The starting design is a nanobody that sets all three CDR loops against a halobacterial output domain-containing protein from Natrialbaceae. The structures and the effect of every edit are inferred from computer predictions, not measured.

Target sequence: MHPALATAFDRIAAREGREPTALPPLYEAVDPEAVTALLESPAAVTVRFAYAGYVVVIGPDPLEVEVIDEDR

Starting nanobody, numbered sequentially rather than by an antibody scheme: QVQLVETGGGLVQPGGSLRLSCTASGFTFDFHKMNWVRQAPGKGLEWLSRISALSSRIKYADSVKGRFTISRDNAKNTLYLQMNSLQPDDTAVYFCAREAYDFDLDKFIFDSWGQGTQVTVSS

A model of the two together, with the target as the first chain:
């Protein structure tokens, strides 16, 4: 799992007060291998998806991870 | 196709109780916050309650706090509203609504609704 996906997943687990194994399967939201390929590409890419009532936004810097649960 | 179907409405006396259900299909239920909204005769929509996708955060409108309880069973794809101490002012059509993020507006919106179920509180 790409570190950015792992970061998003861990933040959601912490906000939910749950073990990671109690969260819905991530592959139901995204293909983790496809996300990894996009984030490792030479192009500046932003990846966005819904998961477990949150919205995950990654990039264009792969270290930029945002987990949204309220209006901005 | 996203579907939300409310059931459990009916006629009840003041002080009575009802439990509403909203059965969801056509989407991953535990990816979405869910809401109850009502519309009294000749009035606008009134938001009542929200529950997060995994039930970790719950909010109520002041008008129903202490009387209504939102819950969900993600294994059954079902949202619930337990309504106690019902009064005539609670007479309305009750809707469940799916919450989803709109990336153009940068906000959560209610993007899918059920048909509603009628609750009538009368002597």
């Amino acid at each position: 799992m790409h570190p950015a996906l792992a970061t998003a997943f861990d933040r959601i687990a912490a906000r939910e007060g749950r073990e990671p194994t109690a969260l819905p399967p991530l592959y139901e939201a995204v293909d983790p291998e496809a996300v990894t390929a996009l984030l490792e590409s030479p192009a500046a890419v932003t990846v966005r998806f819904a998961y477990a009532g949150y919205v995950v936004v990654i990039g264009p810097d792969p270290l930029e991870v945002e987990v949204i649960d309220e209006d901005r | 196709q996203v579907q939300l179907v409310e059931t459990g409405g009916g006629l009840v006396q003041p002080g009575g109780s009802l439990r509403l259900s909203c059965t969801a299909s056509g989407f991953t239920f535990d990816f979405h916050k869910m809401n109850w909204v009502r519309q009294a005769p000749g009035k606008g929509l009134e938001w009542l309650s929200r529950i997060s996708a995994l039930s970790s955060r719950i909010k109520y409108a002041d008008s129903v706090k202490g009387r209504f309880t939102i819950s969900r069973d993600n294994a059954k794809n079902t949202l619930y509203l337990q309504m106690n101490s019902l009064q005539p002012d609670d007479t309305a059509v009750y809707f469940c609504a799916r919450e989803a993020y709109d990336f153009d507006l940068d906000k959560f919106i209610f993007d899918s609704w059920g048909q509603g179920t009628q609750v009538t509180v009368s002597s």

In CDR1, Phe31 sits among target Pro24, Glu28, Ala29 and Tyr51. CDR2 lies against target Glu16 and Arg18, with its Arg57 bridging target Glu16 and Asp69. CDR3 lays Tyr101 and Phe103 on the target's strands and Phe108 along its C-terminal tail.

The first variant combines Lys33→Tyr, Ala53→Tyr and Phe103→Gln. The lysine hydrogen-bonds to the backbone of target Asp69, the alanine touches target Ala52, and the phenylalanine covers target Arg48 and Val55. The variant is predicted to bind worse and has no reliable pose. Crowding by the tyrosines or loss of the phenylalanine could be responsible.

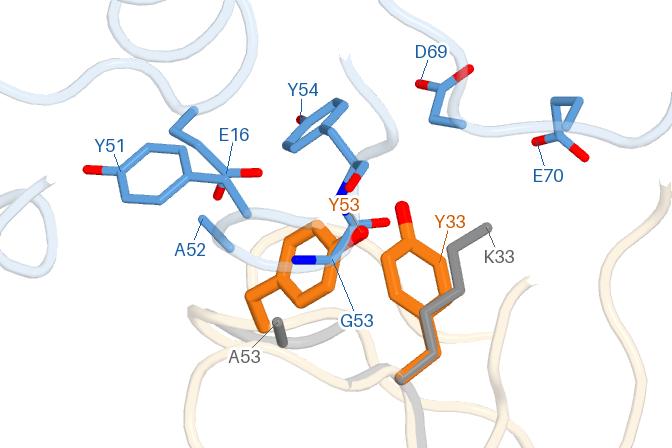
Ala53→Tyr and Lys33→Tyr overlaid on the earlier pose, with old side chains gray, new ones orange, and target residues including Ala52 and Asp69 blue. In every panel, a dashed line is a polar contact in that particular model; the text goes by what most predictions agree on, which may be fewer bonds.

Next come Asp30→Thr, beside target Pro24; Phe31→Met, between target Pro24 and Tyr51; and Phe110→Leu, which has no stable partner. Together they are predicted to strengthen binding, and this becomes the working design. Thr30 and Met31 keep their predecessors' contacts, including the backbone bond from position 31 to target Gly53, and binder Lys33 now reaches that glycine too. A flexible methionine may let CDR1 settle, though no edit is isolated.

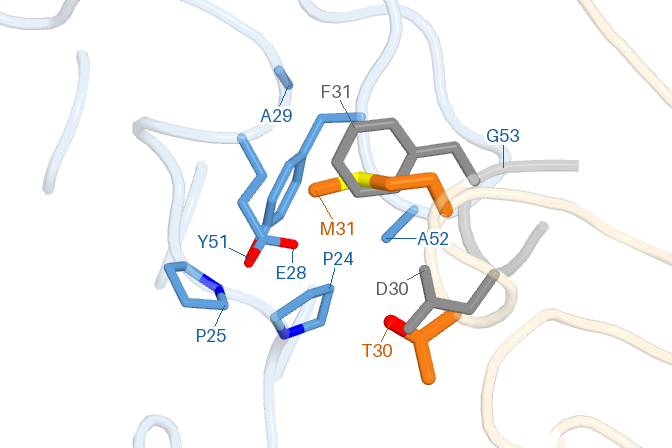
Phe31→Met and Asp30→Thr beside target Pro24, Glu28 and Tyr51.

Tyr101→Asp replaces a ring resting on target Val55, while Lys107→Arg changes a residue with no lasting contact. Predicted binding is much weaker, and no pose is convincing. Putting a carboxylate against a nonpolar valine is the likelier cost.

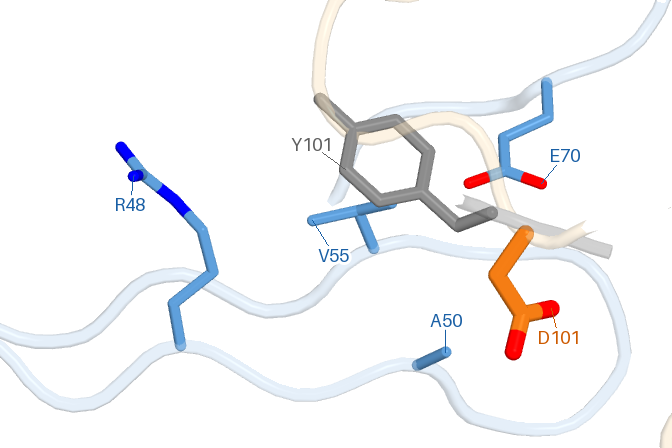
Tyr101→Asp near target Ala50 and Val55.

Thr30→Asp, Lys33→Gln and Asp106→Arg alter residues that meet target Pro24, Gly53 and Arg48, respectively. This variant underperforms badly in silico and cannot be placed with confidence. Asp30 was tolerated at the start, so suspicion falls more on the lost charge at 33 and on Arg106, which would turn a salt bridge into repulsion.

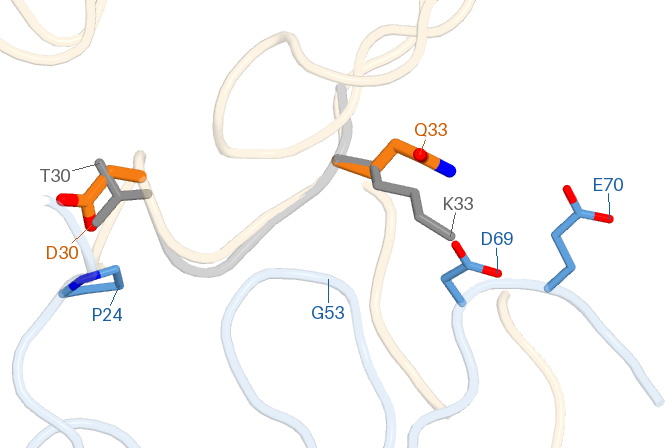
Lys33→Gln and Thr30→Asp on the earlier pose, near target Pro24, Gly53 and Asp69.

Leu54→Phe enlarges a side chain lying on target Glu16 and Arg18, and Lys107→Pro changes the unengaged CDR3 lysine. The pair is predicted to diminish binding sharply, leaving no dependable pose. Proline restricts the backbone and may distort CDR3 between two contacting residues, although the ring could also fit poorly in this version of CDR2.

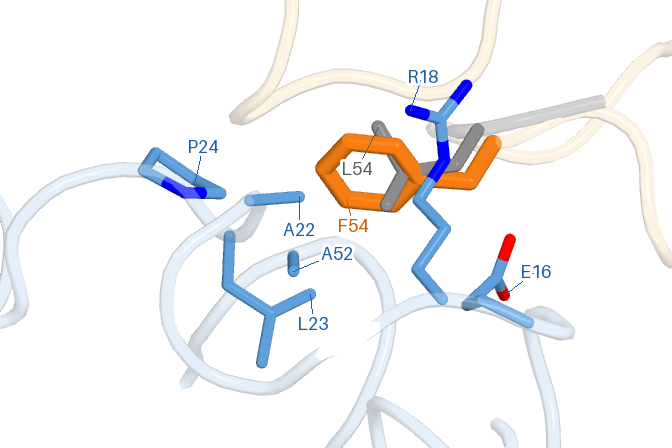
Leu54→Phe near target Glu16, Arg18 and Leu23.

Thr30→Val and Met31→Val change the CDR1 pair on target Pro24, together with Leu54→Tyr at target Glu16 and Arg18. The result is predicted to bind far worse, and its placement is uncertain. A short, branched valine may not fill the methionine's space, and the tyrosine hydroxyl may be hard to accommodate.

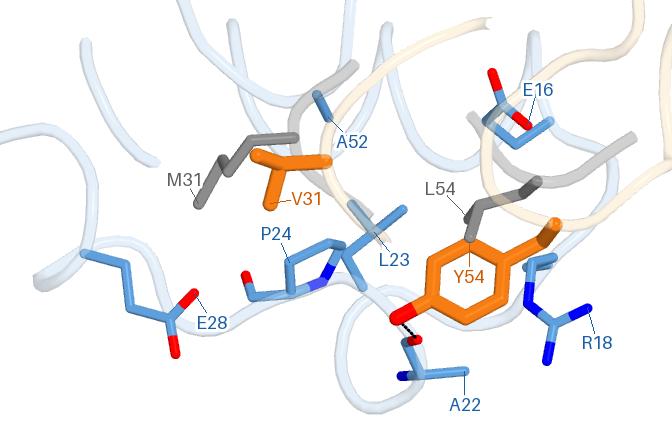
Met31→Val and Leu54→Tyr with target Arg18, Pro24 and Glu28.

Leu54→Phe is now paired with Ser56→Gly. Both old residues touch target Glu16, the serine also through a hydrogen bond. This is predicted to boost binding greatly and becomes the working design. Phe54 extends to target Leu23 and Pro24, and the backbone of binder residues 53 through 56 hydrogen-bonds to target Glu16. Glycine plausibly lets the turn curl around that glutamate. Since Phe54 also appeared with Pro107, its companion edit evidently matters.

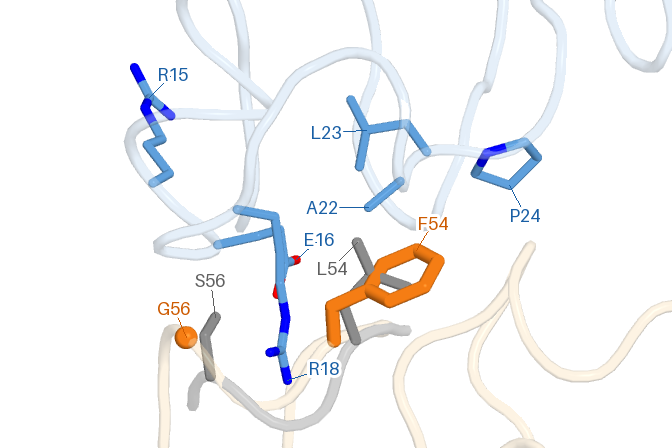
Leu54→Phe and Ser56→Gly around target Glu16, Arg18 and Leu23.

Arg50→Gly, Phe54→Tyr and Tyr101→Asn act on a salt bridge to target Glu70, the packing around target Leu23, and the cover over target Val55. Binding is predicted to weaken greatly, with no trustworthy pose. Each edit could contribute, by removing a charge pair or making a nonpolar contact more polar.

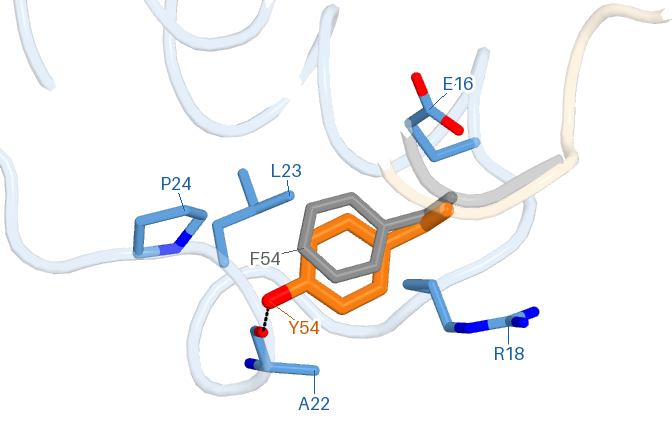
Phe54→Tyr near target Glu16, Leu23 and Pro24.

Lys33→Arg changes the residue between target Gly53 and Asp69, and Phe54→Val shrinks the one reaching target Leu23 and Pro24. The variant outperforms the working design in silico and replaces it. Arg33 bonds to the backbone of target Asp69, Val54 still touches target Glu16 and Leu23, and the backbone bond from binder Ser55 shifts to target Arg18. A ring at 54 thus seems unnecessary, though either edit could supply the gain.

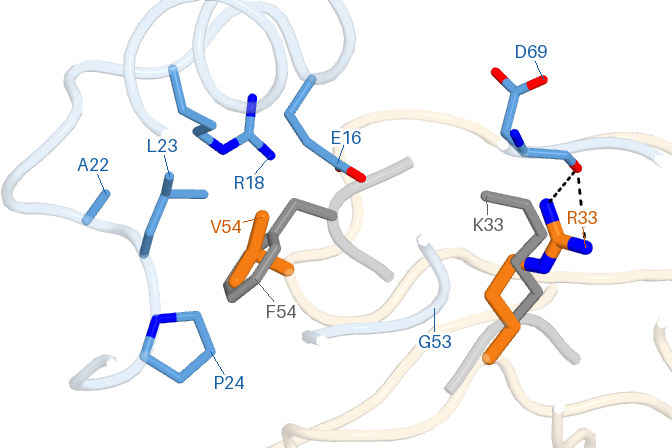
Phe54→Val and Lys33→Arg with target Glu16, Leu23, Gly53 and Asp69.

Met31→Gly removes the side chain among target Pro24, Glu28 and Tyr51, while Gly56→Tyr adds one where the backbone bonds to target Glu16. Predicted binding falls steeply. Gly31 keeps only its backbone bond. Tyr56 reaches target Arg18, but binder residues 54 and 55 lose their backbone bonds to it. Both an emptied pocket and a disturbed turn are plausible causes.

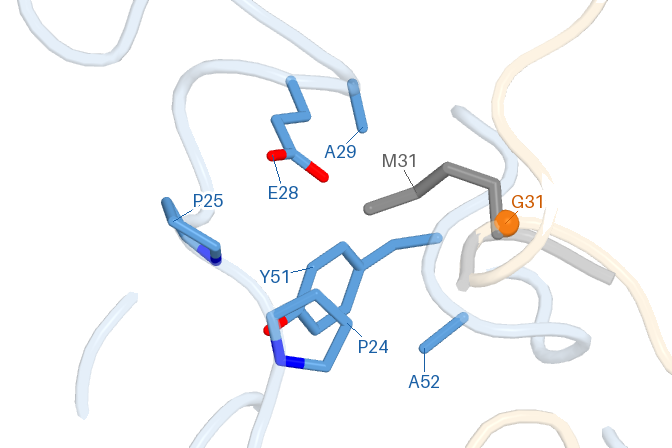
Met31→Gly among target Pro24, Glu28 and Tyr51.

Arg57→Lys alters a residue touching target Arg15, Glu16, Tyr54 and Asp69, and Phe108→Trp enlarges the ring between target Gly53 and the tail. This variant is predicted to bind worse. Trp108 makes broader contact, whereas Lys57 retains only the salt bridge to target Asp69. That suggests arginine's flat, multiply bonding head matters beyond its charge, although the tryptophan may carry its own cost.

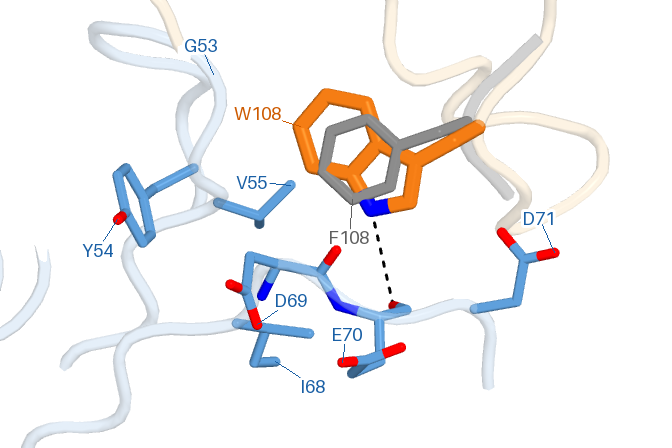
Phe108→Trp beside target Gly53, Val55 and Asp69 through Asp71.

Val54→Ala trims the contact with target Glu16 and Leu23, and Tyr101→Thr shortens the one with target Val55. The pair underperforms by a wide margin in silico, without a reliable pose. Probably too little nonpolar surface remains at one or both sites.

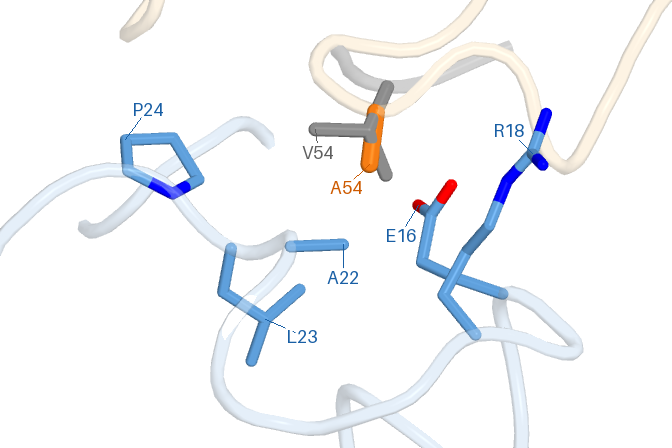
Val54→Ala near target Glu16 and Leu23.

Thr30→Asn changes a neighbor of target Pro24, and Ser55→Lys a residue whose backbone bonds to target Arg18. They are predicted to diminish binding markedly. Asn30 keeps the proline contact, but Lys55 loses the bond and only grazes the target. A long, positive side chain beside that arginine is the more likely problem.

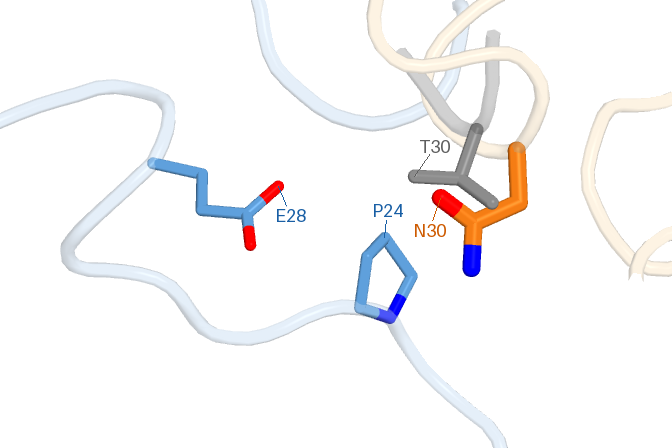
Thr30→Asn beside target Pro24 and Glu28.

Phe103→Val and Phe108→Asn replace two rings, one on target Arg48, Phe49 and Ala50, the other on target Gly53, Tyr54 and the tail. Predicted binding is far weaker. Val103 holds no stable contact, Asn108 merely brushes the surface, and binder Met31 loses its backbone bond to target Gly53. The rings may therefore help seat CDR1 as well as CDR3.

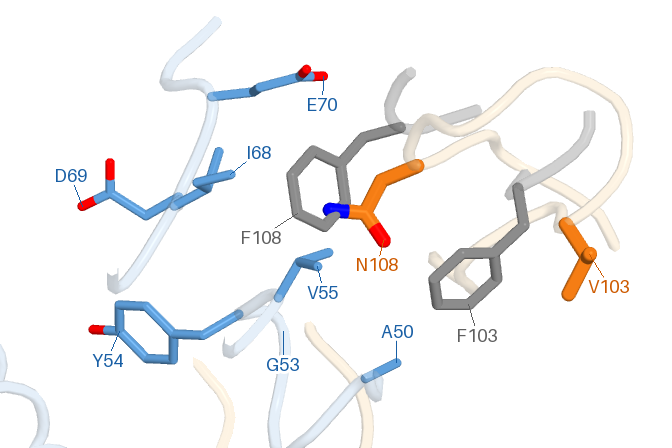
Phe108→Asn and Phe103→Val with target Ala50, Gly53 and Glu70.

Ser55→Gly and Phe108→Pro involve residues whose backbones bond to target Arg18 and Asp71, respectively. The variant underperforms in silico. Gly55 preserves its bond, while Pro108 touches only target Glu70, and the backbone bond from binder Met31 is again lost. Proline, lacking both an aromatic ring and an amide hydrogen, is the likelier cause.

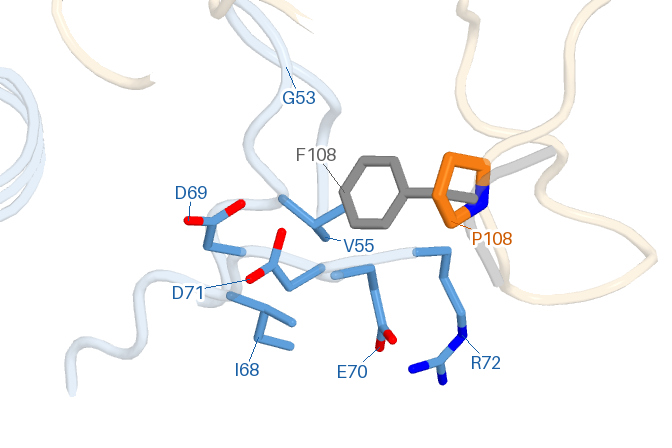
Phe108→Pro near target Gly53, Glu70 and Asp71.

Arg33→Asn and Arg57→Tyr replace the arginines engaging target Asp69, while Ala53→Phe adds bulk against target Ala52. The trio is predicted to weaken binding severely, and no clear pose emerges. Lost positive charge near the acidic tail and crowding at 53 are both reasonable explanations.

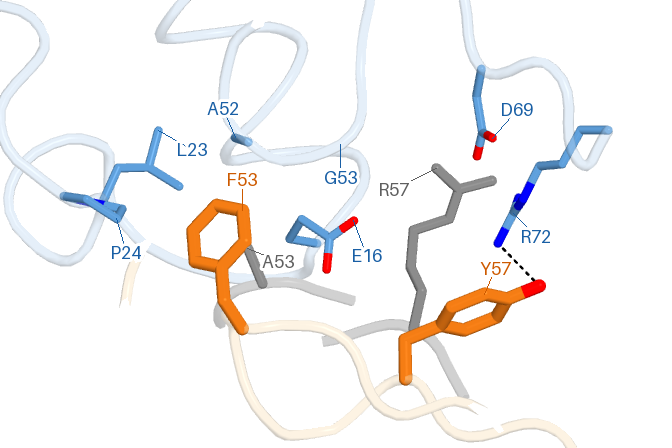
Arg57→Tyr and Ala53→Phe near target Glu16, Ala52 and Asp69.

Val54→Ile lengthens the side chain on target Glu16 and Leu23, and Lys107→Arg changes one that just skims target Asp71. Predicted binding is essentially unchanged, so the working design stays. Ile54 adds packing with target Arg18 and Ala22, and Arg107 finds no regular partner. The contacts do not explain why the extra packing brings no gain.

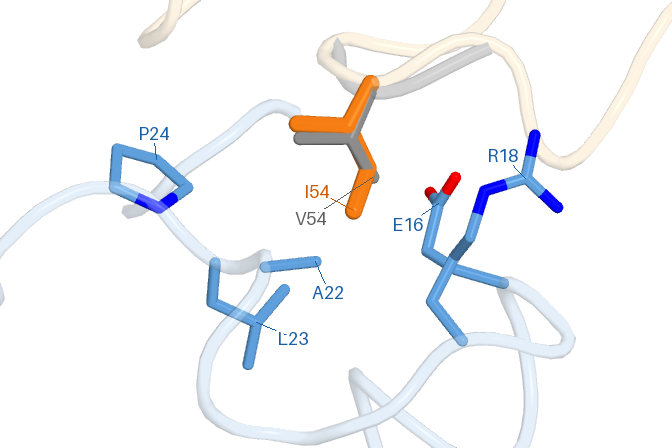
Val54→Ile among target Glu16, Arg18, Ala22 and Leu23.

The best design overall carries Asp30→Thr, Phe31→Met, Lys33→Arg, Leu54→Val, Ser56→Gly and Phe110→Leu. Its interface is modelled with confidence, and it is predicted to bind far better than the start.

Final sequence: QVQLVETGGGLVQPGGSLRLSCTASGFTFTMHRMNWVRQAPGKGLEWLSRISAVSGRIKYADSVKGRFTISRDNAKNTLYLQMNSLQPDDTAVYFCAREAYDFDLDKFILDSWGQGTQVTVSS

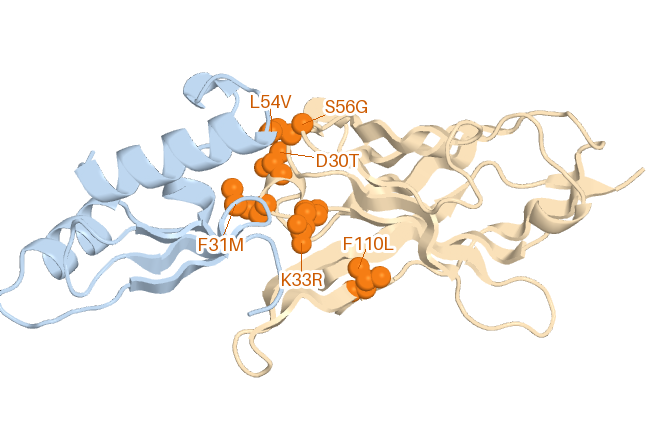
The final complex, with the target pale blue, the binder pale orange, and side chains that differ from the start as orange spheres.

For this target, the predictions favor a compact CDR2 turn that offers its backbone to target Glu16 and Arg18, with glycine at binder position 56, small residues at 53 and 55, and a hydrophobic side chain such as valine or isoleucine at 54. They favor a sizeable nonpolar residue at 31 against target Pro24 and Tyr51, and positive side chains at 33 and 57, arginines in the best design, facing target Asp69. In CDR3 they favor aromatic rings at 101, 103 and 108 over the strands and tail, with Asp106 opposite target Arg48.

Because the edits came in groups, the cautions are inferences: avoid stripping those rings or the side chain at 31, adding bulk at 53, 55 or 56, removing or reversing the paired charges, and placing tyrosine at 54 or proline at 107 or 108.